A Small Helical Binder on a Cytochrome c: Working Through the Changes

The most distinctive residue of this site is a cysteine on the target, the second one in the Cys-Ala-Thr-Cys-His motif that anchors heme in cytochromes c. The target is a class I cytochrome c from Rhodothermus, and the binder is a 79-residue minibinder that lays two helices beside that motif. Every structure and outcome here comes from computer models; no experiment has yet checked any of them.

Target sequence: MRTLQVVLLGLAVLAACRSEGQTPSASSEDQVLQLGRRVFQNYCATCHQPNGQGVPGIYPPLTPNEWVQGDKGRLIRLVLHGAQGEMKVGEEVYNNVMTAHDFLTDEQIAAVLTFIRQNFGNQADPVTPEEVAAVRAASRQQGPWDPAVLWEQTGIPQGGD

Starting binder sequence: MTPEERRVALKHARHFLIAFEYAQEQGNPNDPASMGFIVRGLRVQAADDPELRAMLDEMPDDPAEFEARFKEFIRKLEQ

Predicted structure:
Amino acid sequence: MRTLQVVLLGLAVLAACRSEGQTPSASSEDQVLQLGRRVFQNYCATCHQPNGQGVPGIYPPLTPNEWVQGDKGRLIRLVLHGAQGEMKVGEEVYNNVMTAHDFLTDEQIAAVLTFIRQNFGNQADPVTPEEVAAVRAASRQQGPWDPAVLWEQTGIPQGGD
Amino acid sequence: MTPEERRVALKHARHFLIAFEYAQEQGNPNDPASMGFIVRGLRVQAADDPELRAMLDEMPDDPAEFEARFKEFIRKLEQ
């Protein structure tokens, strides 16, 4: 669909573009969610499915549960370094491998976790790149987490000495 | 690979295949990035096995071809 994007027209608009002296209105919150959706589609959706429902008995849903809506530091650790072994999500127990996503940038991880925490029926606080960076610096573990151990790993490190 | 490492990798691969086929049954195409991601994870698990790594390095981008080759990889892990 084309607006008059022709924009004389310029080229001052954006988000969509560049035409008259203003960008198309998109909040920084909207830009984060757009990035988060893209990261989700690329790296999460095959296992958790595009609708976040997971795969029965195999991959947990991303609908409201204690992992998705709980402690941000724990969730960041989970995504950065992955997990393997038994994991209780709500009333169900899963026994799977979630691959580490530590190759993603702090911005990408913050965006996808914000997207997850605000979609699929969730309404939880956004995650910031600074929170991801703090957790990454403090959790240089290279192997996957045991979910029982990970459950106790909470909070965002304050950084610094 | 130790027997435990092989068991974990096999579970990992089998579960991904289930999710891959489930997505297709739901009408959701599998993205090449997701296929590359799982290959990357499995390649780390198979770091000390040249034959398994070679199979992973040769995974195609086409979903149908990927599925067939990924099943072959699983069969190799089962040995």

The cysteine is target Cys47. Around it lie target Tyr43 and Thr46, the loop residues Pro50, Val55, Pro56, Ile58 and Tyr59, and a second stretch from Asn95 to Phe103. In the starting model, binder helix 1 covers Tyr59, the prolines and Asn95 to Val97, while binder helix 2 covers Asn42, Tyr43, Thr46 and Phe103. The starting design is the first current lead, and each step changes whichever design leads at that point.

Step 1. Does His15 to Ser, in the middle of binder helix 1, reduce the binder's affinity for the target?

Result: No, predicted affinity seems to increase, and by a large margin. His15 packs against target Ile58, Tyr59 and Asn96 and hydrogen-bonds to Asn96. Ser15 keeps that hydrogen bond and the contact with Tyr59. Perhaps a small polar side chain suits this spot better than a bulky ring. Ser15 is carried forward.

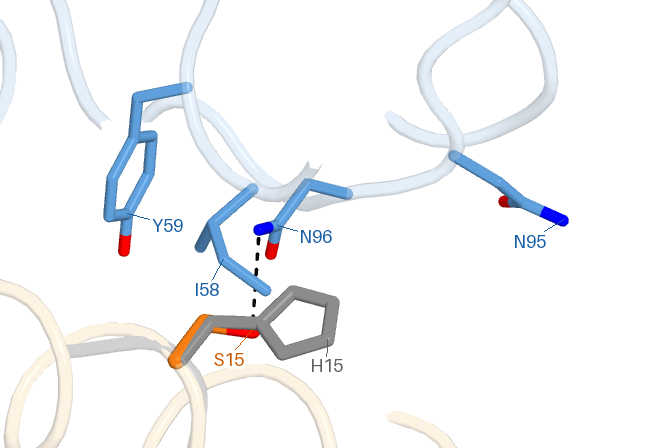
His15 to Ser on the binder, old side chain gray and new one orange, with target Ile58, Tyr59, Asn95 and Asn96 in blue. Each close-up shows one of several predicted models, with close polar atoms joined by dashes; the discussion ignores those that don't recur across predictions.

Step 2. Could I trouble you to assess whether Phe16 to Leu (helix 1), Arg40 to Phe and Val44 to Lys (both helix 2) together turn this into a better or a worse binder?

Result: A better binder, by prediction. Phe16 packs on target Thr46 and Cys47; Leu16 gives up that packing but keeps its backbone hydrogen bond to Tyr59. Phe40 now touches Thr99 as well as Phe103, and Lys44, where valine has no steady contact, forms a salt bridge with target Asp102. The new aromatic and charge pairings may help, but the three changes arrive together, so none earns the credit alone. All three join the current lead.

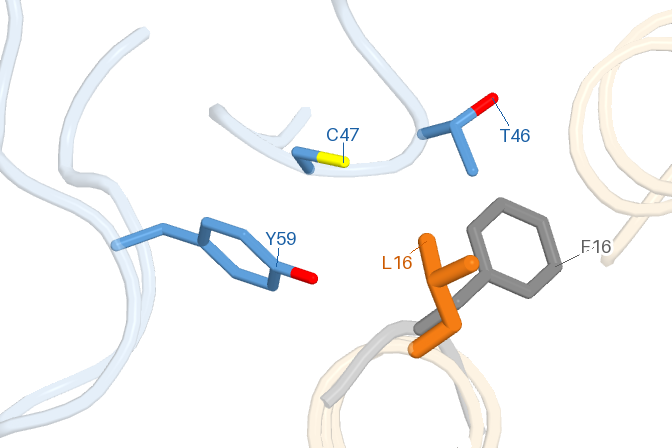
Phe16 to Leu on the binder, beside target Thr46, Cys47 and Tyr59.

Step 3. I only have budget for variants that improve binding. Does Asn28 to Glu, in the loop between the binder's helices, qualify?

Result: It doesn't; predicted binding goes down. Asn28 rests on target Pro50, and so does Glu28, so the contacts don't explain the loss. One possibility is that the added negative charge finds no partner beside a proline. Asn28 stays.

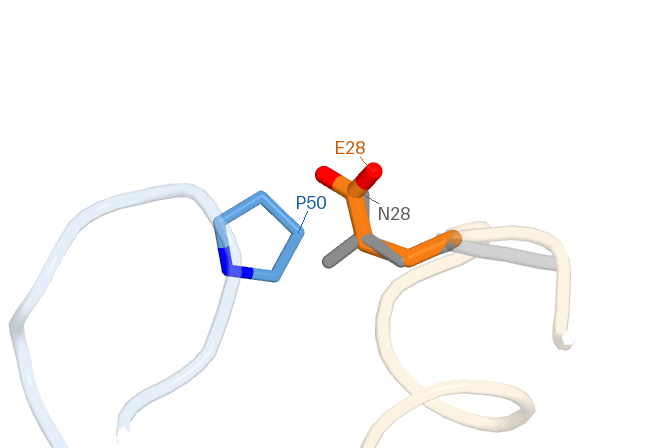
Asn28 to Glu on the binder, near target Pro50, with the old binder laid onto the new pose.

Step 4. Does Val8 to Ile, near the start of binder helix 1, reduce the binder's affinity for the target?

Result: No, predicted affinity seems steady. Val8 makes only light contact with target Gln84 and Val97, while Ile8 settles more firmly on Gln84. The two side chains are similarly greasy, which may be why so little changes. The current lead keeps valine.

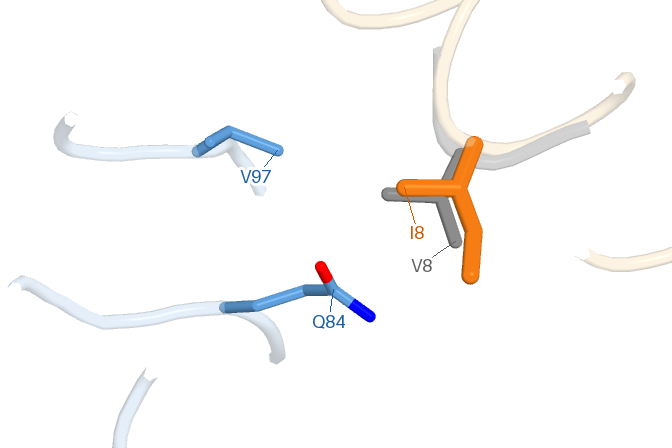
Val8 to Ile on the binder, near target Gln84 and Val97.

Step 5. Could you judge whether Lys11 to Leu, Leu16 to Phe and Phe37 to Met, made together, give a better or a worse binder?

Result: Neither; it is predicted to stay comparable. Lys11 hydrogen-bonds to the backbone of target Asn95, and Leu11 packs on Asn96 instead. Phe16 regains its packing on Thr46 and Cys47. On helix 2, Met37 covers the same four residues as Phe37: Tyr43, Thr99, His101 and Phe103. Gains and losses may cancel, though the trio can't show how. None of the three is kept.

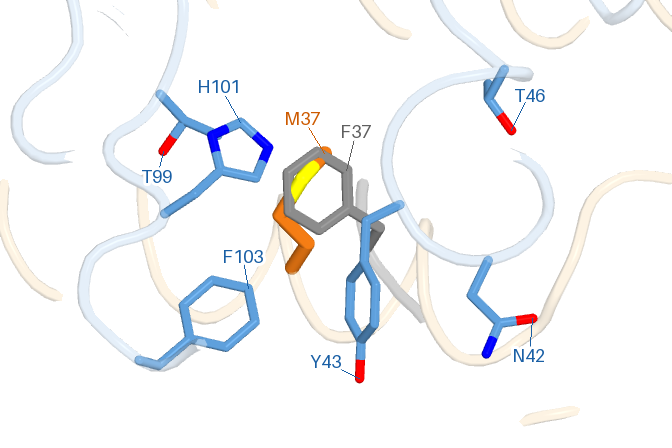
Phe37 to Met on the binder, among target Asn42, Tyr43, Thr46, Thr99, His101 and Phe103.

Step 6. With budget only for variants that improve binding, does Ile38 to His, on binder helix 2, qualify?

Result: It doesn't; predicted binding goes down, and steeply. Ile38 packs on target Thr46, and His38 still does. The losses are nearby: Ala33 lets go of Asn42, and Phe40 lets go of Thr99 and Phe103. A more polar ring probably fits poorly where a greasy side chain sat. Ile38 remains.

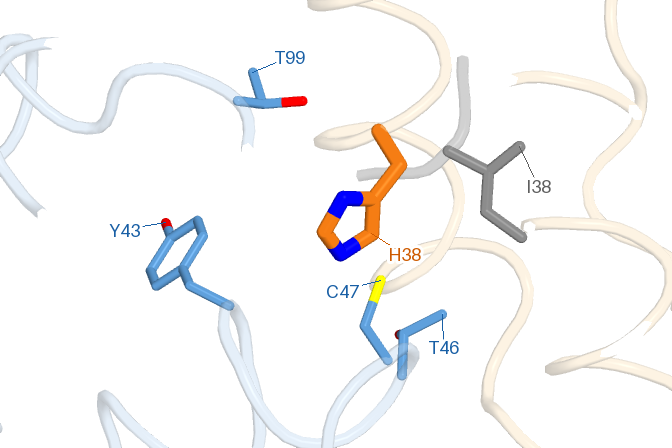
Ile38 to His on the binder, near target Tyr43, Thr46, Cys47 and Thr99.

Step 7. Do Leu16 to Pro, Ala19 to Phe and Ala23 to Arg, all on binder helix 1, reduce the binder's affinity for the target?

Result: Yes, predicted affinity seems to drop a great deal. In the current lead, Leu16 has its backbone hydrogen bond to target Tyr59, Ala19 packs on the same tyrosine and Ala23 grazes Gln49. The model can't place the variant reliably, so its new contacts can't be read. Proline tends to disrupt a helix, which may be part of the trouble, but the changes aren't separated. All three are dropped.

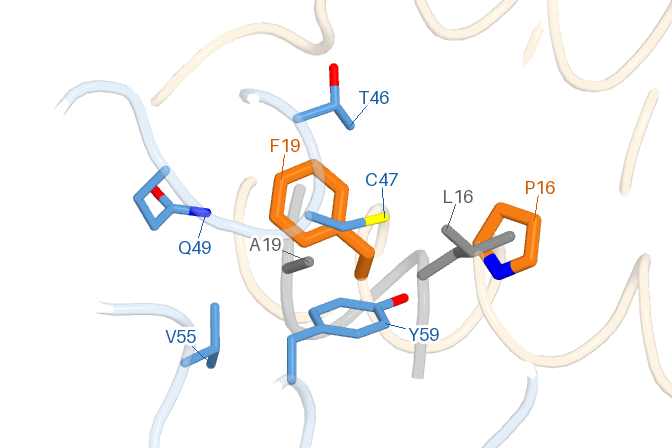
Leu16 to Pro and Ala19 to Phe on the binder, near target Thr46, Cys47, Gln49, Val55 and Tyr59.

Step 8. Does Phe37 to Asp, on binder helix 2, make a better or a worse binder?

Result: A much worse binder, by prediction. Phe37 touches target Tyr43, Thr99, His101 and Phe103; Asp37 keeps only Tyr43, and neighboring Phe40 loses Thr99. A short, charged side chain likely can't replace a large aromatic one here. Phe37 stays in the current lead.

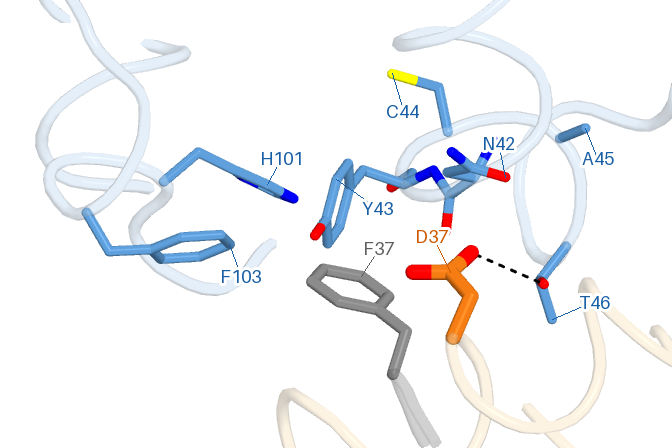
Phe37 to Asp on the binder, among target Asn42, Tyr43, Cys44, Ala45, Thr46, His101 and Phe103.

Step 9. If only improvements can be funded, do Ile18 to Phe, Ala19 to Ser and Tyr22 to Asn, all on binder helix 1, qualify?

Result: They don't; predicted binding falls sharply. Before the changes, Ile18 packs on target Ile58, Ala19 on Tyr59, and Tyr22 on Gln49, Val55 and Pro56. Afterward the model gives no trustworthy placement to compare. Exchanging an aromatic tyrosine for a small polar asparagine may cost the loop contacts, but the trio leaves the blame shared. None is kept.

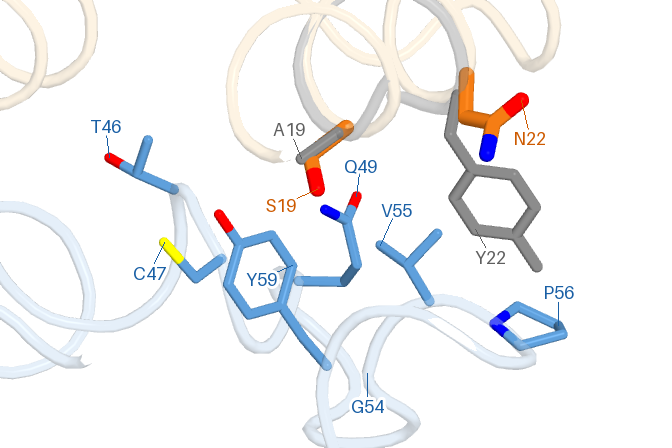
Ala19 to Ser and Tyr22 to Asn on the binder, laid onto the earlier design's pose, near target Thr46, Cys47, Gln49, Gly54, Val55, Pro56 and Tyr59.

Step 10. Does Gly41 to Thr, on binder helix 2, reduce the binder's affinity for the target?

Result: No, predicted affinity seems to increase. Gly41 merely grazes target Thr99, whereas Thr41 hydrogen-bonds to it, and binder His12 now packs on Thr99 too. In exchange, Phe37 lets go of Thr99 and His101, and Ala33 of Asn42. The likely gain is a polar partner for a polar residue. Thr41 enters the current lead.

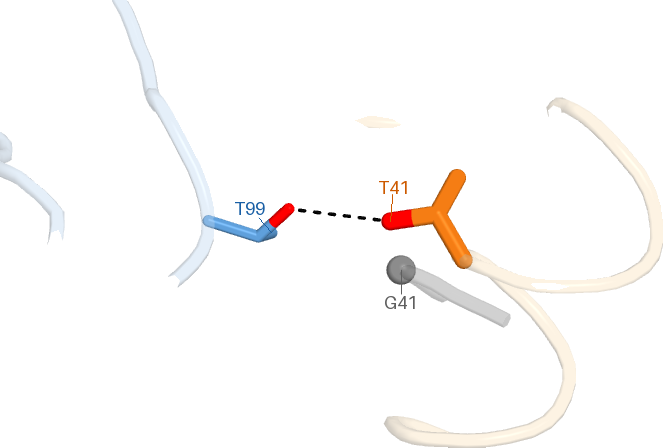
Gly41 to Thr on the binder, beside target Thr99.

Step 11. Do His12 to Lys (helix 1), Phe37 to Tyr and Phe40 to His (both helix 2) add up to a better or a worse binder?

Result: A worse binder, by prediction. His12 packs on target Val97 and Thr99; Lys12 only hydrogen-bonds to the backbone of Val97. Tyr37 keeps Tyr43 and Thr46 and adds a hydrogen bond to His101. His40, however, loses Phe40's hold on Phe103, and Thr41 loses its hydrogen bond to Thr99. The lost packing may outweigh the new polar contacts, but no single change can be blamed. The lead is unchanged.

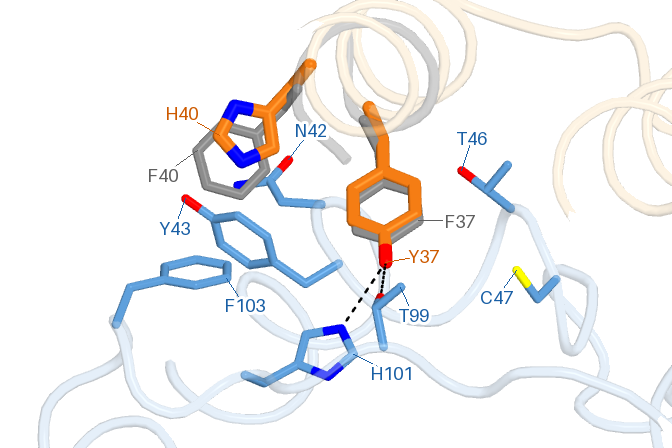
Phe37 to Tyr and Phe40 to His on the binder, among target Asn42, Tyr43, Thr46, Cys47, Thr99, His101 and Phe103.

Step 12. Do Lys11 to Ile (helix 1), Ala33 to Pro and Gly36 to Ala (both helix 2) qualify for a budget reserved for better binding?

Result: They don't; predicted binding goes down. Lys11 trades its hydrogen bonds to target Asn95 for Ile11's packing on Val97. Ala33 loses its faint touch on Gln41 and Asn42, and residue 36 has no steady contact before or after. These contacts don't settle which change does the harm. The current lead stands.

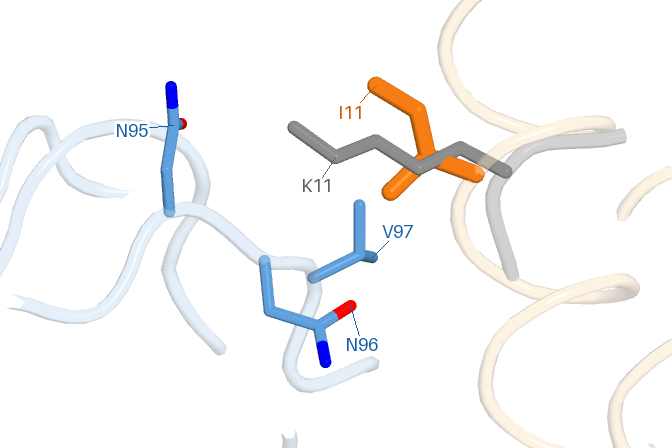
Lys11 to Ile on the binder, near target Asn95, Asn96 and Val97.

Step 13. Does Ala23 to Leu, toward the end of binder helix 1, reduce the binder's affinity for the target?

Result: No, predicted affinity seems steady. Ala23 grazes target Gln49, while Leu23 packs on Thr46, Gln49 and Pro50. The added greasy contact brings no predicted gain, and the contacts don't say why. Ala23 stays.

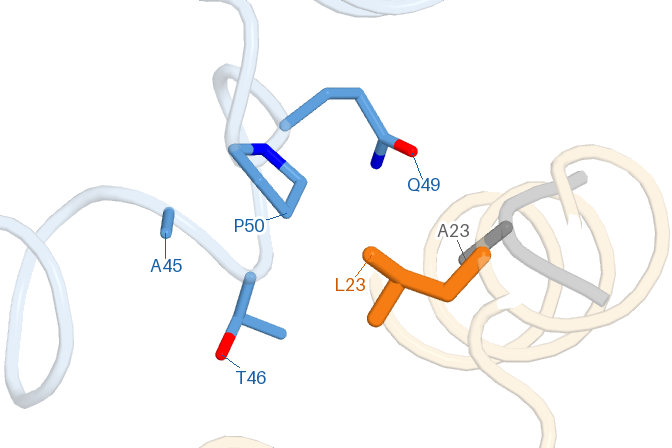
Ala23 to Leu on the binder, near target Ala45, Thr46, Gln49 and Pro50.

Step 14. Could you assess whether His12 to Gln, Ala33 to Pro and Ser34 to Ala together make a better or a worse binder?

Result: Neither; it is predicted to stay comparable. Gln12 keeps target Val97 but not Thr99, Pro33 still brushes Asn42, and Ala34 loses Ser34's hydrogen bond to Thr46. Thr41 now packs on Thr99 rather than hydrogen-bonding to it, while Lys44 gains a hydrogen bond there. Those shifts may offset one another. The lead is unchanged.

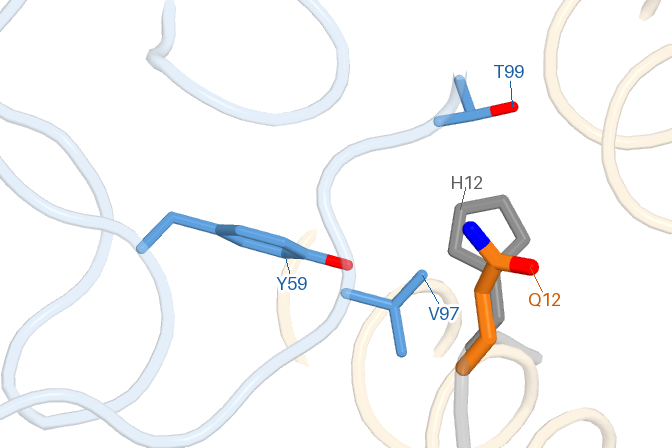
His12 to Gln on the binder, near target Tyr59, Val97 and Thr99.

Step 15. Does His12 to Gln, now alone on helix 1, earn a place in a budget for improvements?

Result: It doesn't; predicted binding is flat. Again Gln12 holds target Val97 and gives up Thr99, and Thr41 loses its hydrogen bond to Thr99. Gln12 is also polar and uncharged, which may be enough here. His12 stays.

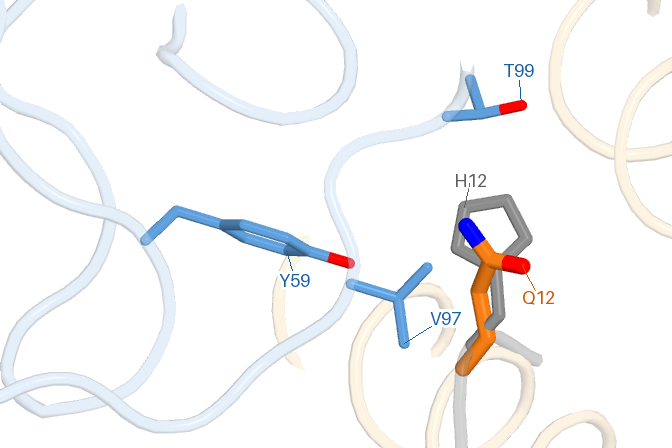
His12 to Gln as a single change on the binder, near target Tyr59, Val97 and Thr99.

Step 16. Does Lys11 to Ile, tested alone on helix 1, reduce the binder's affinity for the target?

Result: No, predicted affinity seems steady. Ile11 swaps hydrogen bonds to target Asn95 for packing on Val97, and the greasy contact may roughly repay the polar ones. Step 12's loss therefore isn't explained by this change alone. Lys11 stays.

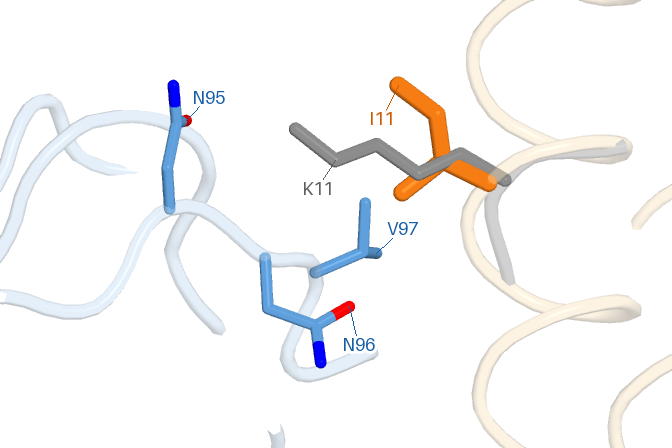
Lys11 to Ile as a single change on the binder, near target Asn95, Asn96 and Val97.

Step 17. Do Leu16 to Ile, Ala23 to Val (both helix 1) and Ala33 to Glu (helix 2) give a better or a worse binder?

Result: A much worse binder, by prediction. The whole pose shifts. Leu16's backbone hydrogen bond to target Tyr59 is lost, as are Lys11's hydrogen bond to Asn95 and His12's contact with Thr99. Phe37 picks up Thr99, His101 and Phe103, evidently not enough to compensate. The contacts don't single out a culprit, and all three changes are dropped.

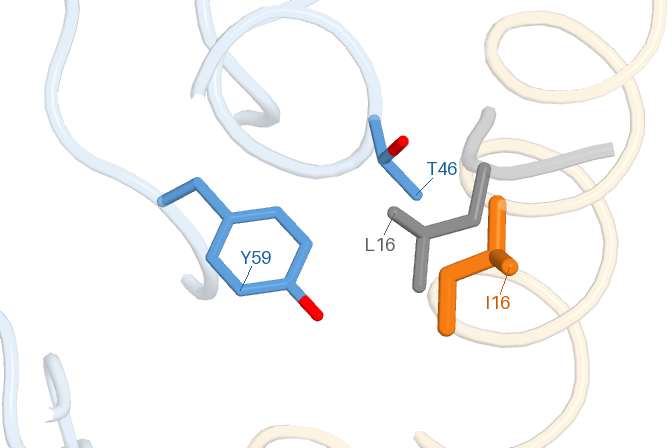
Leu16 to Ile on the binder, near target Thr46 and Tyr59, with the old binder laid onto the new pose.

Step 18. Does Ala33 to Pro alone, on binder helix 2, qualify as an improvement worth funding?

Result: It doesn't; predicted binding is flat. Ala33 lightly touches target Gln41 and Asn42, and Pro33 lightly touches Asn42. With so little contact at stake, a steady result is unsurprising. Ala33 stays.

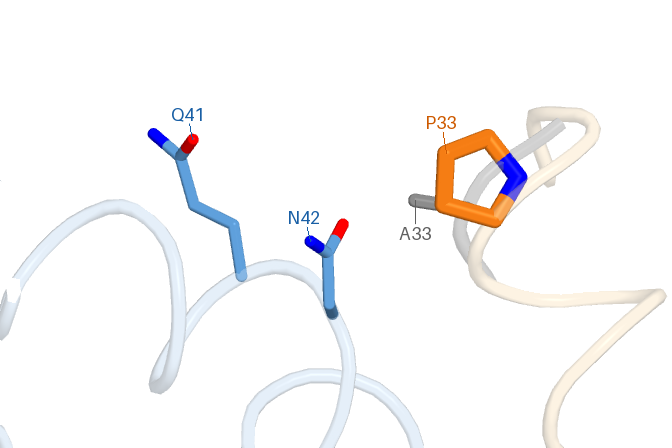
Ala33 to Pro on the binder, near target Gln41 and Asn42.

Step 19. Does Gln26 to Asn, at the end of binder helix 1, reduce the binder's affinity for the target?

Result: No, predicted affinity seems steady. Neither side chain has a steady contact with the target, and both are polar and uncharged, so little is expected to change. Gln26 stays.

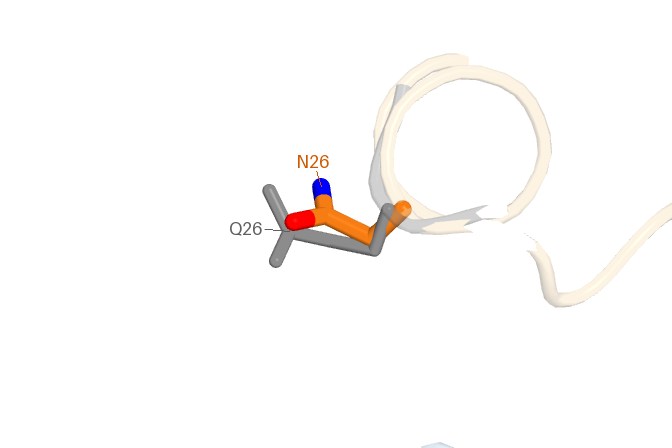
Gln26 to Asn on the binder, with no target residue close enough to be drawn.

The best design overall is therefore the one from step 10, carrying Ser15, Leu16, Phe40, Thr41 and Lys44. It is predicted to bind far better than the start.

Final binder sequence: MTPEERRVALKHARSLLIAFEYAQEQGNPNDPASMGFIVFTLRKQAADDPELRAMLDEMPDDPAEFEARFKEFIRKLEQ

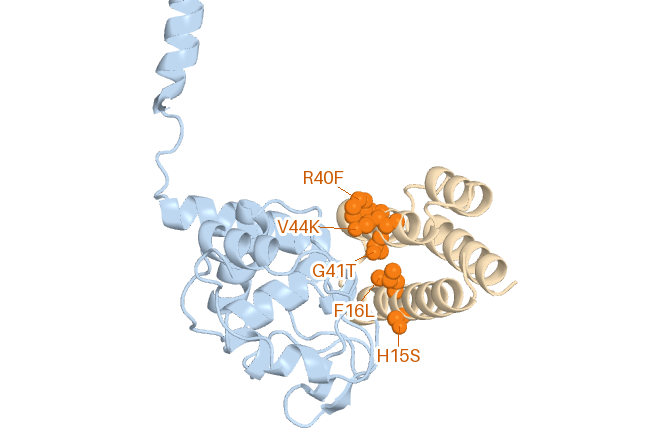
The whole final complex, target pale blue and binder pale orange, with side chains that differ from the start shown as orange spheres.

What does this target want from a binder? The predictions favor a small polar residue at binder position 15, where serine keeps its hydrogen bond to target Asn96, and threonine at 41, facing Thr99. They favor a greasy residue at 38, against Thr46, and a large uncharged one at 37, near Tyr43: aspartate there is costly, while methionine is tolerated in company. Phenylalanine at 40, against Phe103, looks useful, though it is only ever tested alongside other changes. The same caution covers Lys44, whose salt bridge to Asp102 isn't among the final model's steady contacts.

Leucine at 16, with Ile18, Ala19 and Tyr22, forms the stretch facing Ile58, Tyr59 and the proline loop. Grouped changes there often go badly, so it is safest left alone, although phenylalanine at 16 holds level within a trio. Positions 8, 11, 12, 23, 26 and 33 each accept at least one substitution without predicted gain or loss, which makes them poor places to seek improvement but possible places to adjust other properties. The predictions advise against a negative charge at 28, a polar ring at 38, and reading every added contact as added affinity.